User: A lone tryptophan sits in a loop at the site I am studying on the ferredoxin subunit of 3-phenylpropionate/cinnamic acid dioxygenase from Planctomycetota.

The target is: MGNKIRIADLTAVPEGQAAEFVAEDRIIALFHVDGTYYAMDGVCPHAGGPLGEGTLTGNVVTCPWHGWQFDVTTGQHCLNERLCHPTYPVSVEEDGIYIELPES

The starting minibinder, 90 residues long, is: SFNFKEINKIFKKLIKLAKEGDPGLFDILKKEYTKIIKKLEKEIEKVQKENDGDVEENEEYKRLKYKRALYGYLLRKAKREKEKYEKENQ

How do they meet?

Reply: The binder's third helix runs past that tryptophan, target W65, while its first helix lies by target V22, E24 and D25. All structures and binding effects here are computed, not measured.

User: Binder R68 rests against target W65. What does R to Y at position 68 do?

Reply: It is predicted to impair binding. Y68 still touches W65, so contact alone seems insufficient. Arginine's positive charge may suit the tryptophan's electron-rich ring better than another aromatic group does.

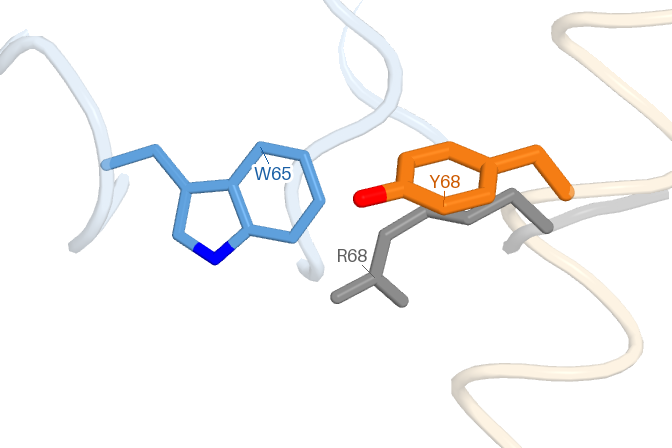
R to Y at position 68 beside target W65, with the old side chain gray, the new one orange and target residues blue. In every panel, a dashed line is a polar contact in that particular model; the text follows the consensus of the predictions, so the two can differ.

User: And R to V at position 68, replacing the same arginine?

Reply: The modelled interface deteriorates. V68 makes no lasting target contact, binder K65 loses target P45 and G48, and binder R76 loses target E53. Valine is probably too short to reach W65. The starting design remains the best so far.

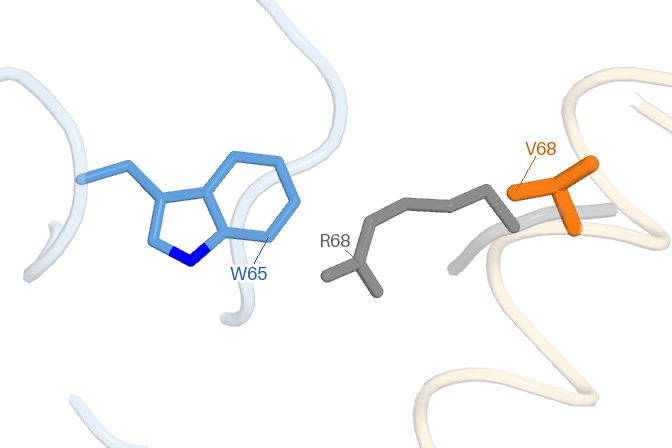
R to V at position 68, with target W65.

User: Binder N3, in a loop, only grazes target D25. What about N to S at position 3?

Reply: This design is predicted to bind more tightly and becomes the best so far, so S3 carries forward. Serine also just brushes D25, and the contacts do not explain the gain.

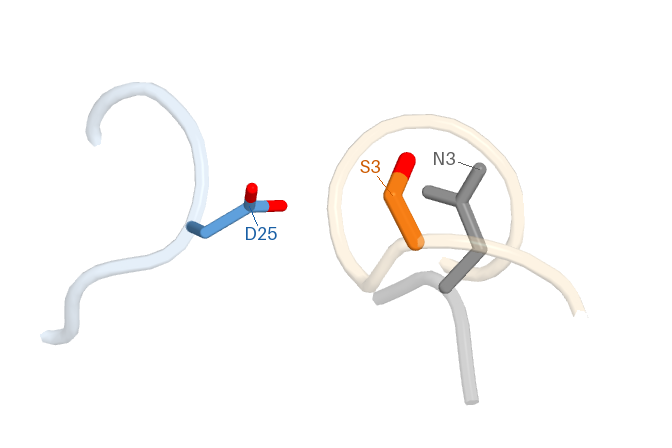
N to S at position 3, near target D25.

User: In the third helix, Y61 makes glancing contact with target H46. How does Y to F at position 61 fare?

Reply: Predicted binding is about the same, and Y61 stays. F61 has no persistent target contact, which suggests that the hydroxyl contributes little in this design.

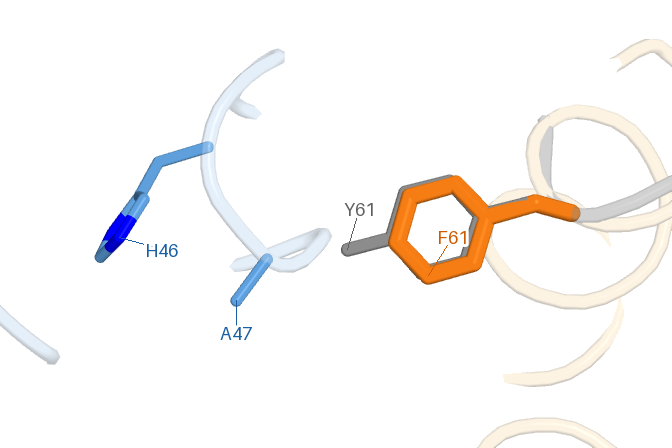
Y to F at position 61, with target H46 and A47.

User: Further along that helix, Y73 lies against target E20, V22 and I27. What follows from Y to R at position 73?

Reply: The mutation is predicted to destabilize the complex severely. The binder can no longer be placed reliably, so its new contacts are unknown. A flexible, charged side chain may be a poor substitute for a broad ring on this partly hydrophobic patch.

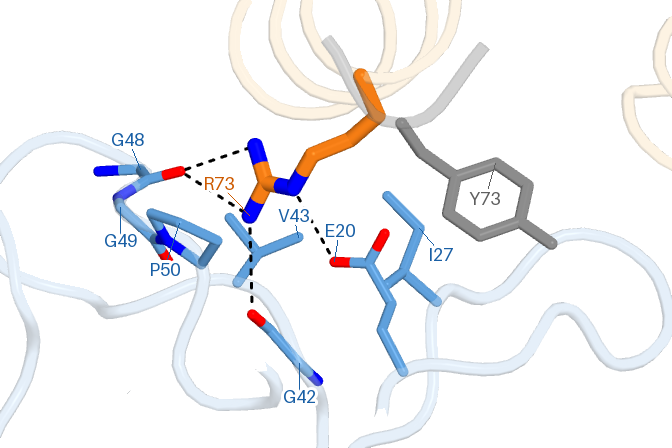
Y to R at position 73, with target residues including E20, I27, V43 and P50.

User: What if that ring gives way to an amide, Y to N at position 73?

Reply: That is expected to reduce affinity greatly, so Y73 stays. Again no dependable binding arrangement emerges. Asparagine is probably too small and polar to cover the surface that tyrosine does.

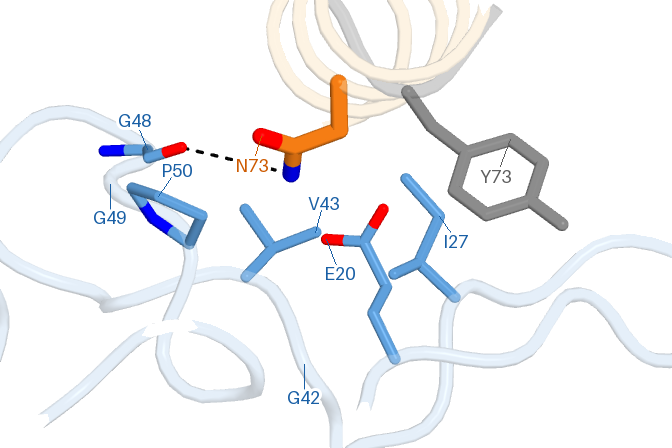
Y to N at position 73, with target residues including E20, I27, V43 and P50.

User: With S3 in place, binder R68 still leans on target W65. What does R to Y at position 68 do here?

Reply: The design is predicted to bind more weakly than the best so far. Y68 keeps the W65 contact, but binder Y66 loses its contact with target R26 and its hydrogen bonds to target D41 and the I27 backbone, gaining one to the D25 backbone. The mutation seems to disturb its neighbours, and R68 is retained.

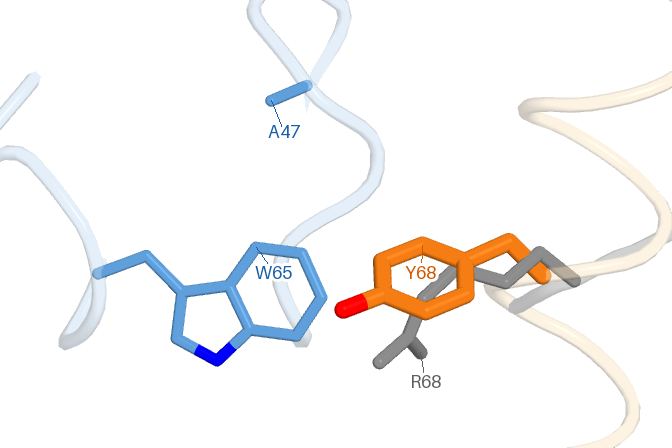
R to Y at position 68, with target A47 and W65.

User: Binder R76, in the third helix, forms a salt bridge with target E20 and touches P50 and E53. What about R to M at position 76?

Reply: The modelled interface deteriorates sharply, leaving the binder's placement uncertain. Methionine is long but uncharged, so the likely cost is the loss of a positive partner for the target's glutamates. R76 stays.

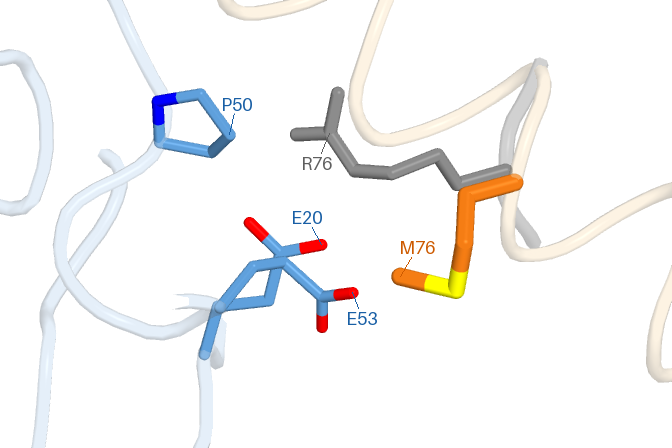
R to M at position 76, with the variant laid onto the earlier design's pose beside target E20, P50 and E53.

User: Binder K65, also in the third helix, hydrogen-bonds to the backbone of target P45 and lies along A47 and G48. What happens with K to S at position 65?

Reply: It is expected to reduce affinity and is not kept. S65 scarcely reaches A47, and binder Y66 loses contact with target R26. Serine probably lacks the bulk to cover this target loop.

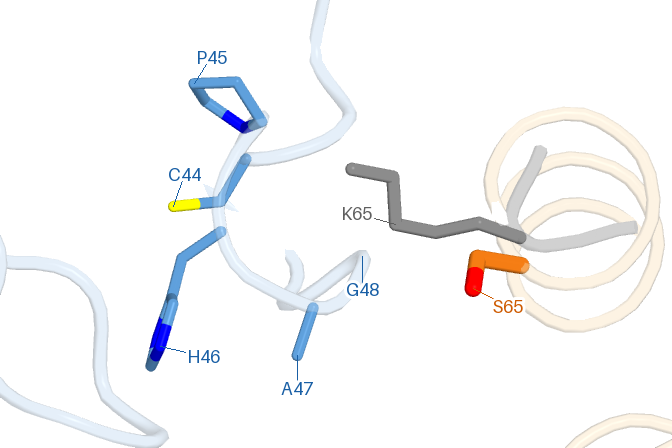
K to S at position 65, beside the target loop from C44 to G48.

User: And K to I at position 65, against that same loop?

Reply: The modelled interface improves, making S3 with I65 the best design so far. Isoleucine keeps the contacts with target A47 and G48 without the hydrogen bond to P45. Nonpolar coverage of the loop therefore appears to matter more than lysine's charged tip.

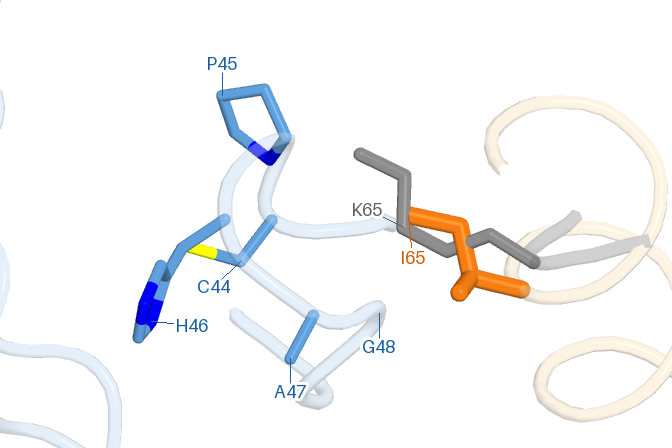
K to I at position 65, beside the target loop from C44 to G48.

User: One helical turn on, binder A69 sits against target V43. What does A to E at position 69 do?

Reply: It is predicted to impair binding severely. E69 touches target V43, G48 and W65, but binder I65 loses G48 and binder Y61 loses a hydrogen bond to the target's H46 backbone. A larger, charged group probably crowds this spot and is costly to bury.

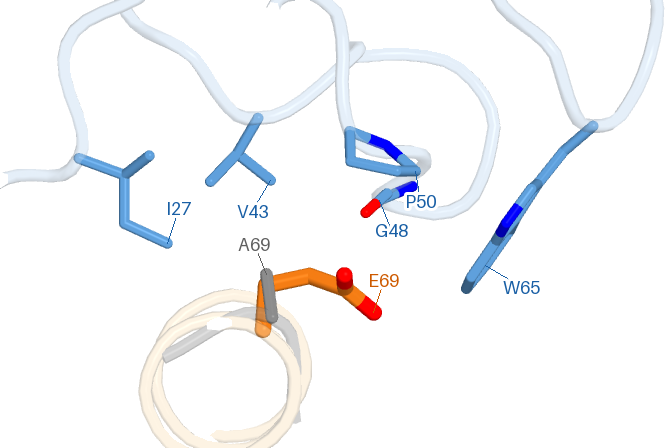
A to E at position 69, with target residues including V43, G48 and W65.

User: Back to binder R76, which pairs with target E20 and touches P50 and E53. How does R to Y at position 76 fare?

Reply: This design is predicted to bind far more weakly. The binder adopts a different pose, with Y76 touching target P50, E53 and W65 and hydrogen-bonding to E53. These contacts apparently cannot replace the salt bridge, and the best design so far is unchanged.

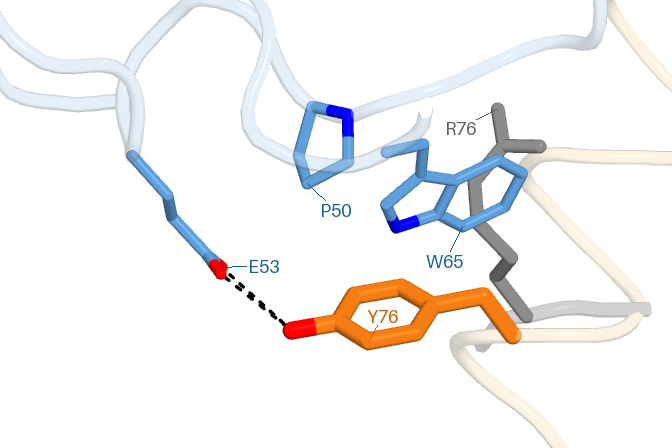
R to Y at position 76, with the old binder laid onto the new pose beside target P50, E53 and W65.

User: In the first helix, F4 contacts target V22 and D25 and makes a backbone hydrogen bond to D25. What about F to E at position 4?

Reply: The mutation is predicted to destabilize the complex and is dropped. E4 touches only D25, without the hydrogen bond. Binder K5 loses its bonds to target E24 and D25, and binder R80 its salt bridge to target E53, although binder Y66 gains contact with target I27. Repulsion from the acidic E24 and D25 is a plausible cause.

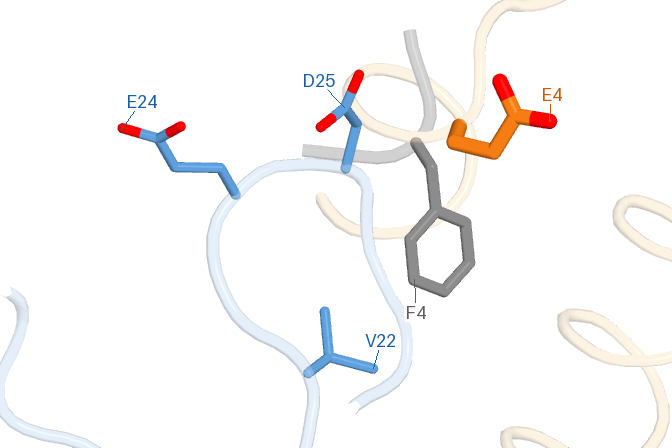
F to E at position 4, with target V22, E24 and D25.

User: R80, in the third helix, makes that salt bridge with target E53. What comes of R to N at position 80?

Reply: Expected affinity is essentially unchanged, and R80 stays. N80 has no sustained target contact, so this bridge seems dispensable, perhaps because it is exposed to water.

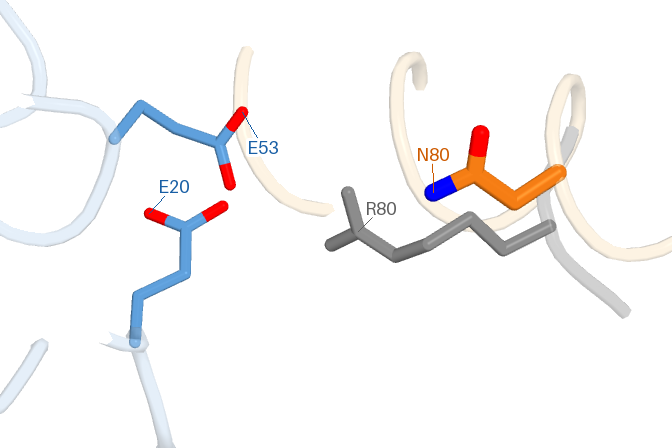
R to N at position 80, with target E20 and E53.

User: Binder R68 now touches target W65 and hydrogen-bonds to the A47 backbone. What does R to A at position 68 do?

Reply: The modelled interface deteriorates. A68 holds neither contact, and binder I65 loses target G48. Since tyrosine and valine also fall short, arginine's combination of reach and charge is probably what counts, and it is kept.

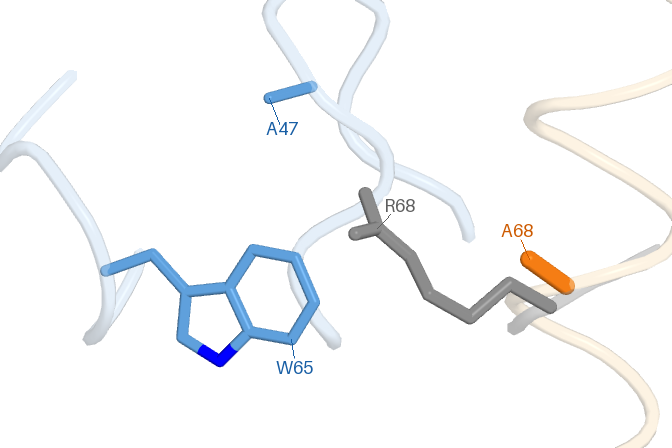
R to A at position 68, with target A47 and W65.

User: What about R to F at position 76, replacing the arginine that meets target E20, P50 and E53?

Reply: It is expected to reduce affinity sharply. F76 finds no stable contact, and binder R80 loses its bridge to target E53. All the uncharged replacements fare much worse, which points to a need for positive charge here. R76 remains.

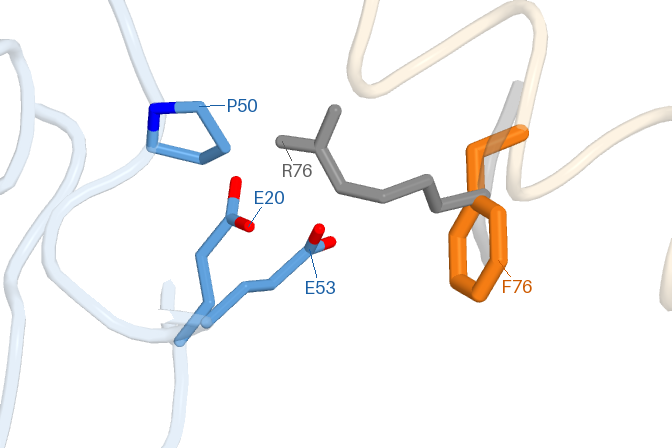
R to F at position 76, with target E20, P50 and E53.

User: Binder A69 still rests on target V43. How does A to Q at position 69 compare?

Reply: It is predicted to impair binding, though less than glutamate does. Q69 touches target I27, V43 and P50 and hydrogen-bonds to the G48 backbone. Despite those added contacts, alanine stays, probably because a small side chain lets the helix sit close.

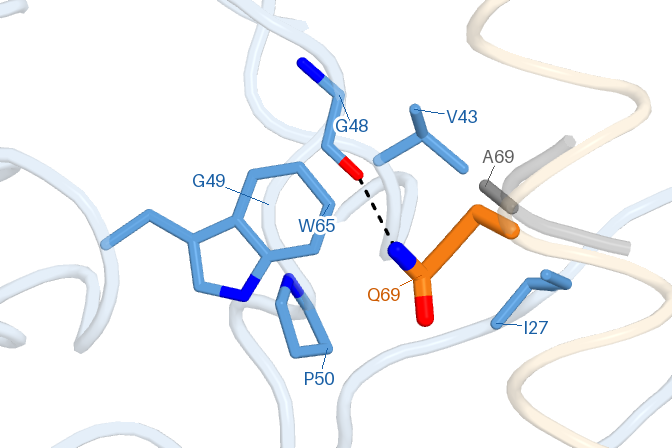
A to Q at position 69, with target residues including I27, V43, G48 and P50.

User: Binder F4 still meets target V22 and D25. What happens with F to I at position 4?

Reply: This is predicted to stabilize the complex, and I4 is kept. It loses V22 but retains the contact and backbone hydrogen bond with D25. Binder S3 gains a hydrogen bond to D25, and binder Y66 takes over from L70 against target I27. A more compact hydrophobic side chain may help the helix settle against the acidic loop.

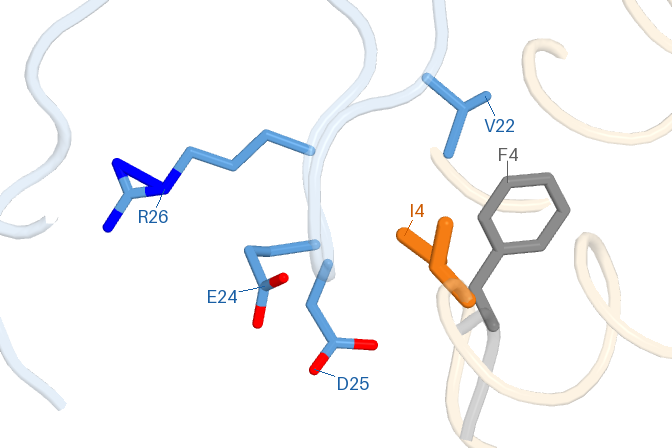
F to I at position 4, with target V22, E24, D25 and R26.

User: Which design is best overall?

Reply: The one combining N to S at position 3, F to I at position 4 and K to I at position 65. It is predicted to bind far more tightly than the start, with a confidently modelled interface.

Its sequence is: SFSIKEINKIFKKLIKLAKEGDPGLFDILKKEYTKIIKKLEKEIEKVQKENDGDVEENEEYKRLIYKRALYGYLLRKAKREKEKYEKENQ

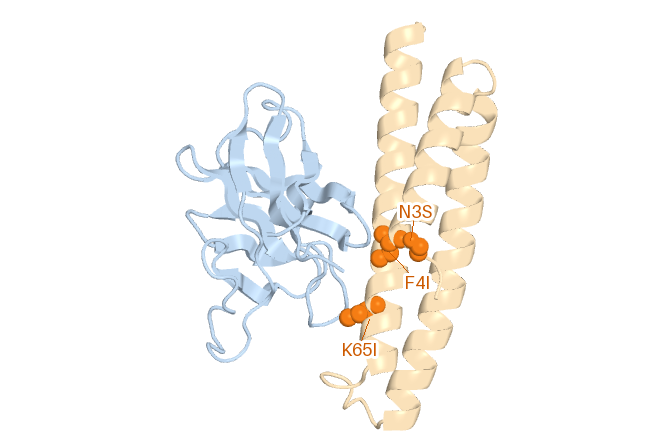
The whole final complex, with the target pale blue, the binder pale orange and the side chains that differ from the start as orange spheres.

User: What does this target want from a binder?

Reply: The predictions favor an interface carried by the third helix, with the ring of Y73 over target E20, F21 and V22, and the positive charge of R76 at target E20. They also favor a small A69 against target V43, a nonpolar I65 over target A47 and G48, and a long, positive R68 beside target W65. Binder Y66 hydrogen-bonds to target D41 and the I27 backbone, though no mutation tests it.

Near the binder's N-terminus, they favor a small polar S3 and a hydrophobic I4 at target D25, alongside K5 pairing with target E24. The binder's Y61 hydroxyl and R80 salt bridge appear to matter little. The predictions argue against negative charge at positions 4 and 69, extra bulk at 69, short side chains at 65 and 68, and giving up the ring at 73 or the charge at 76.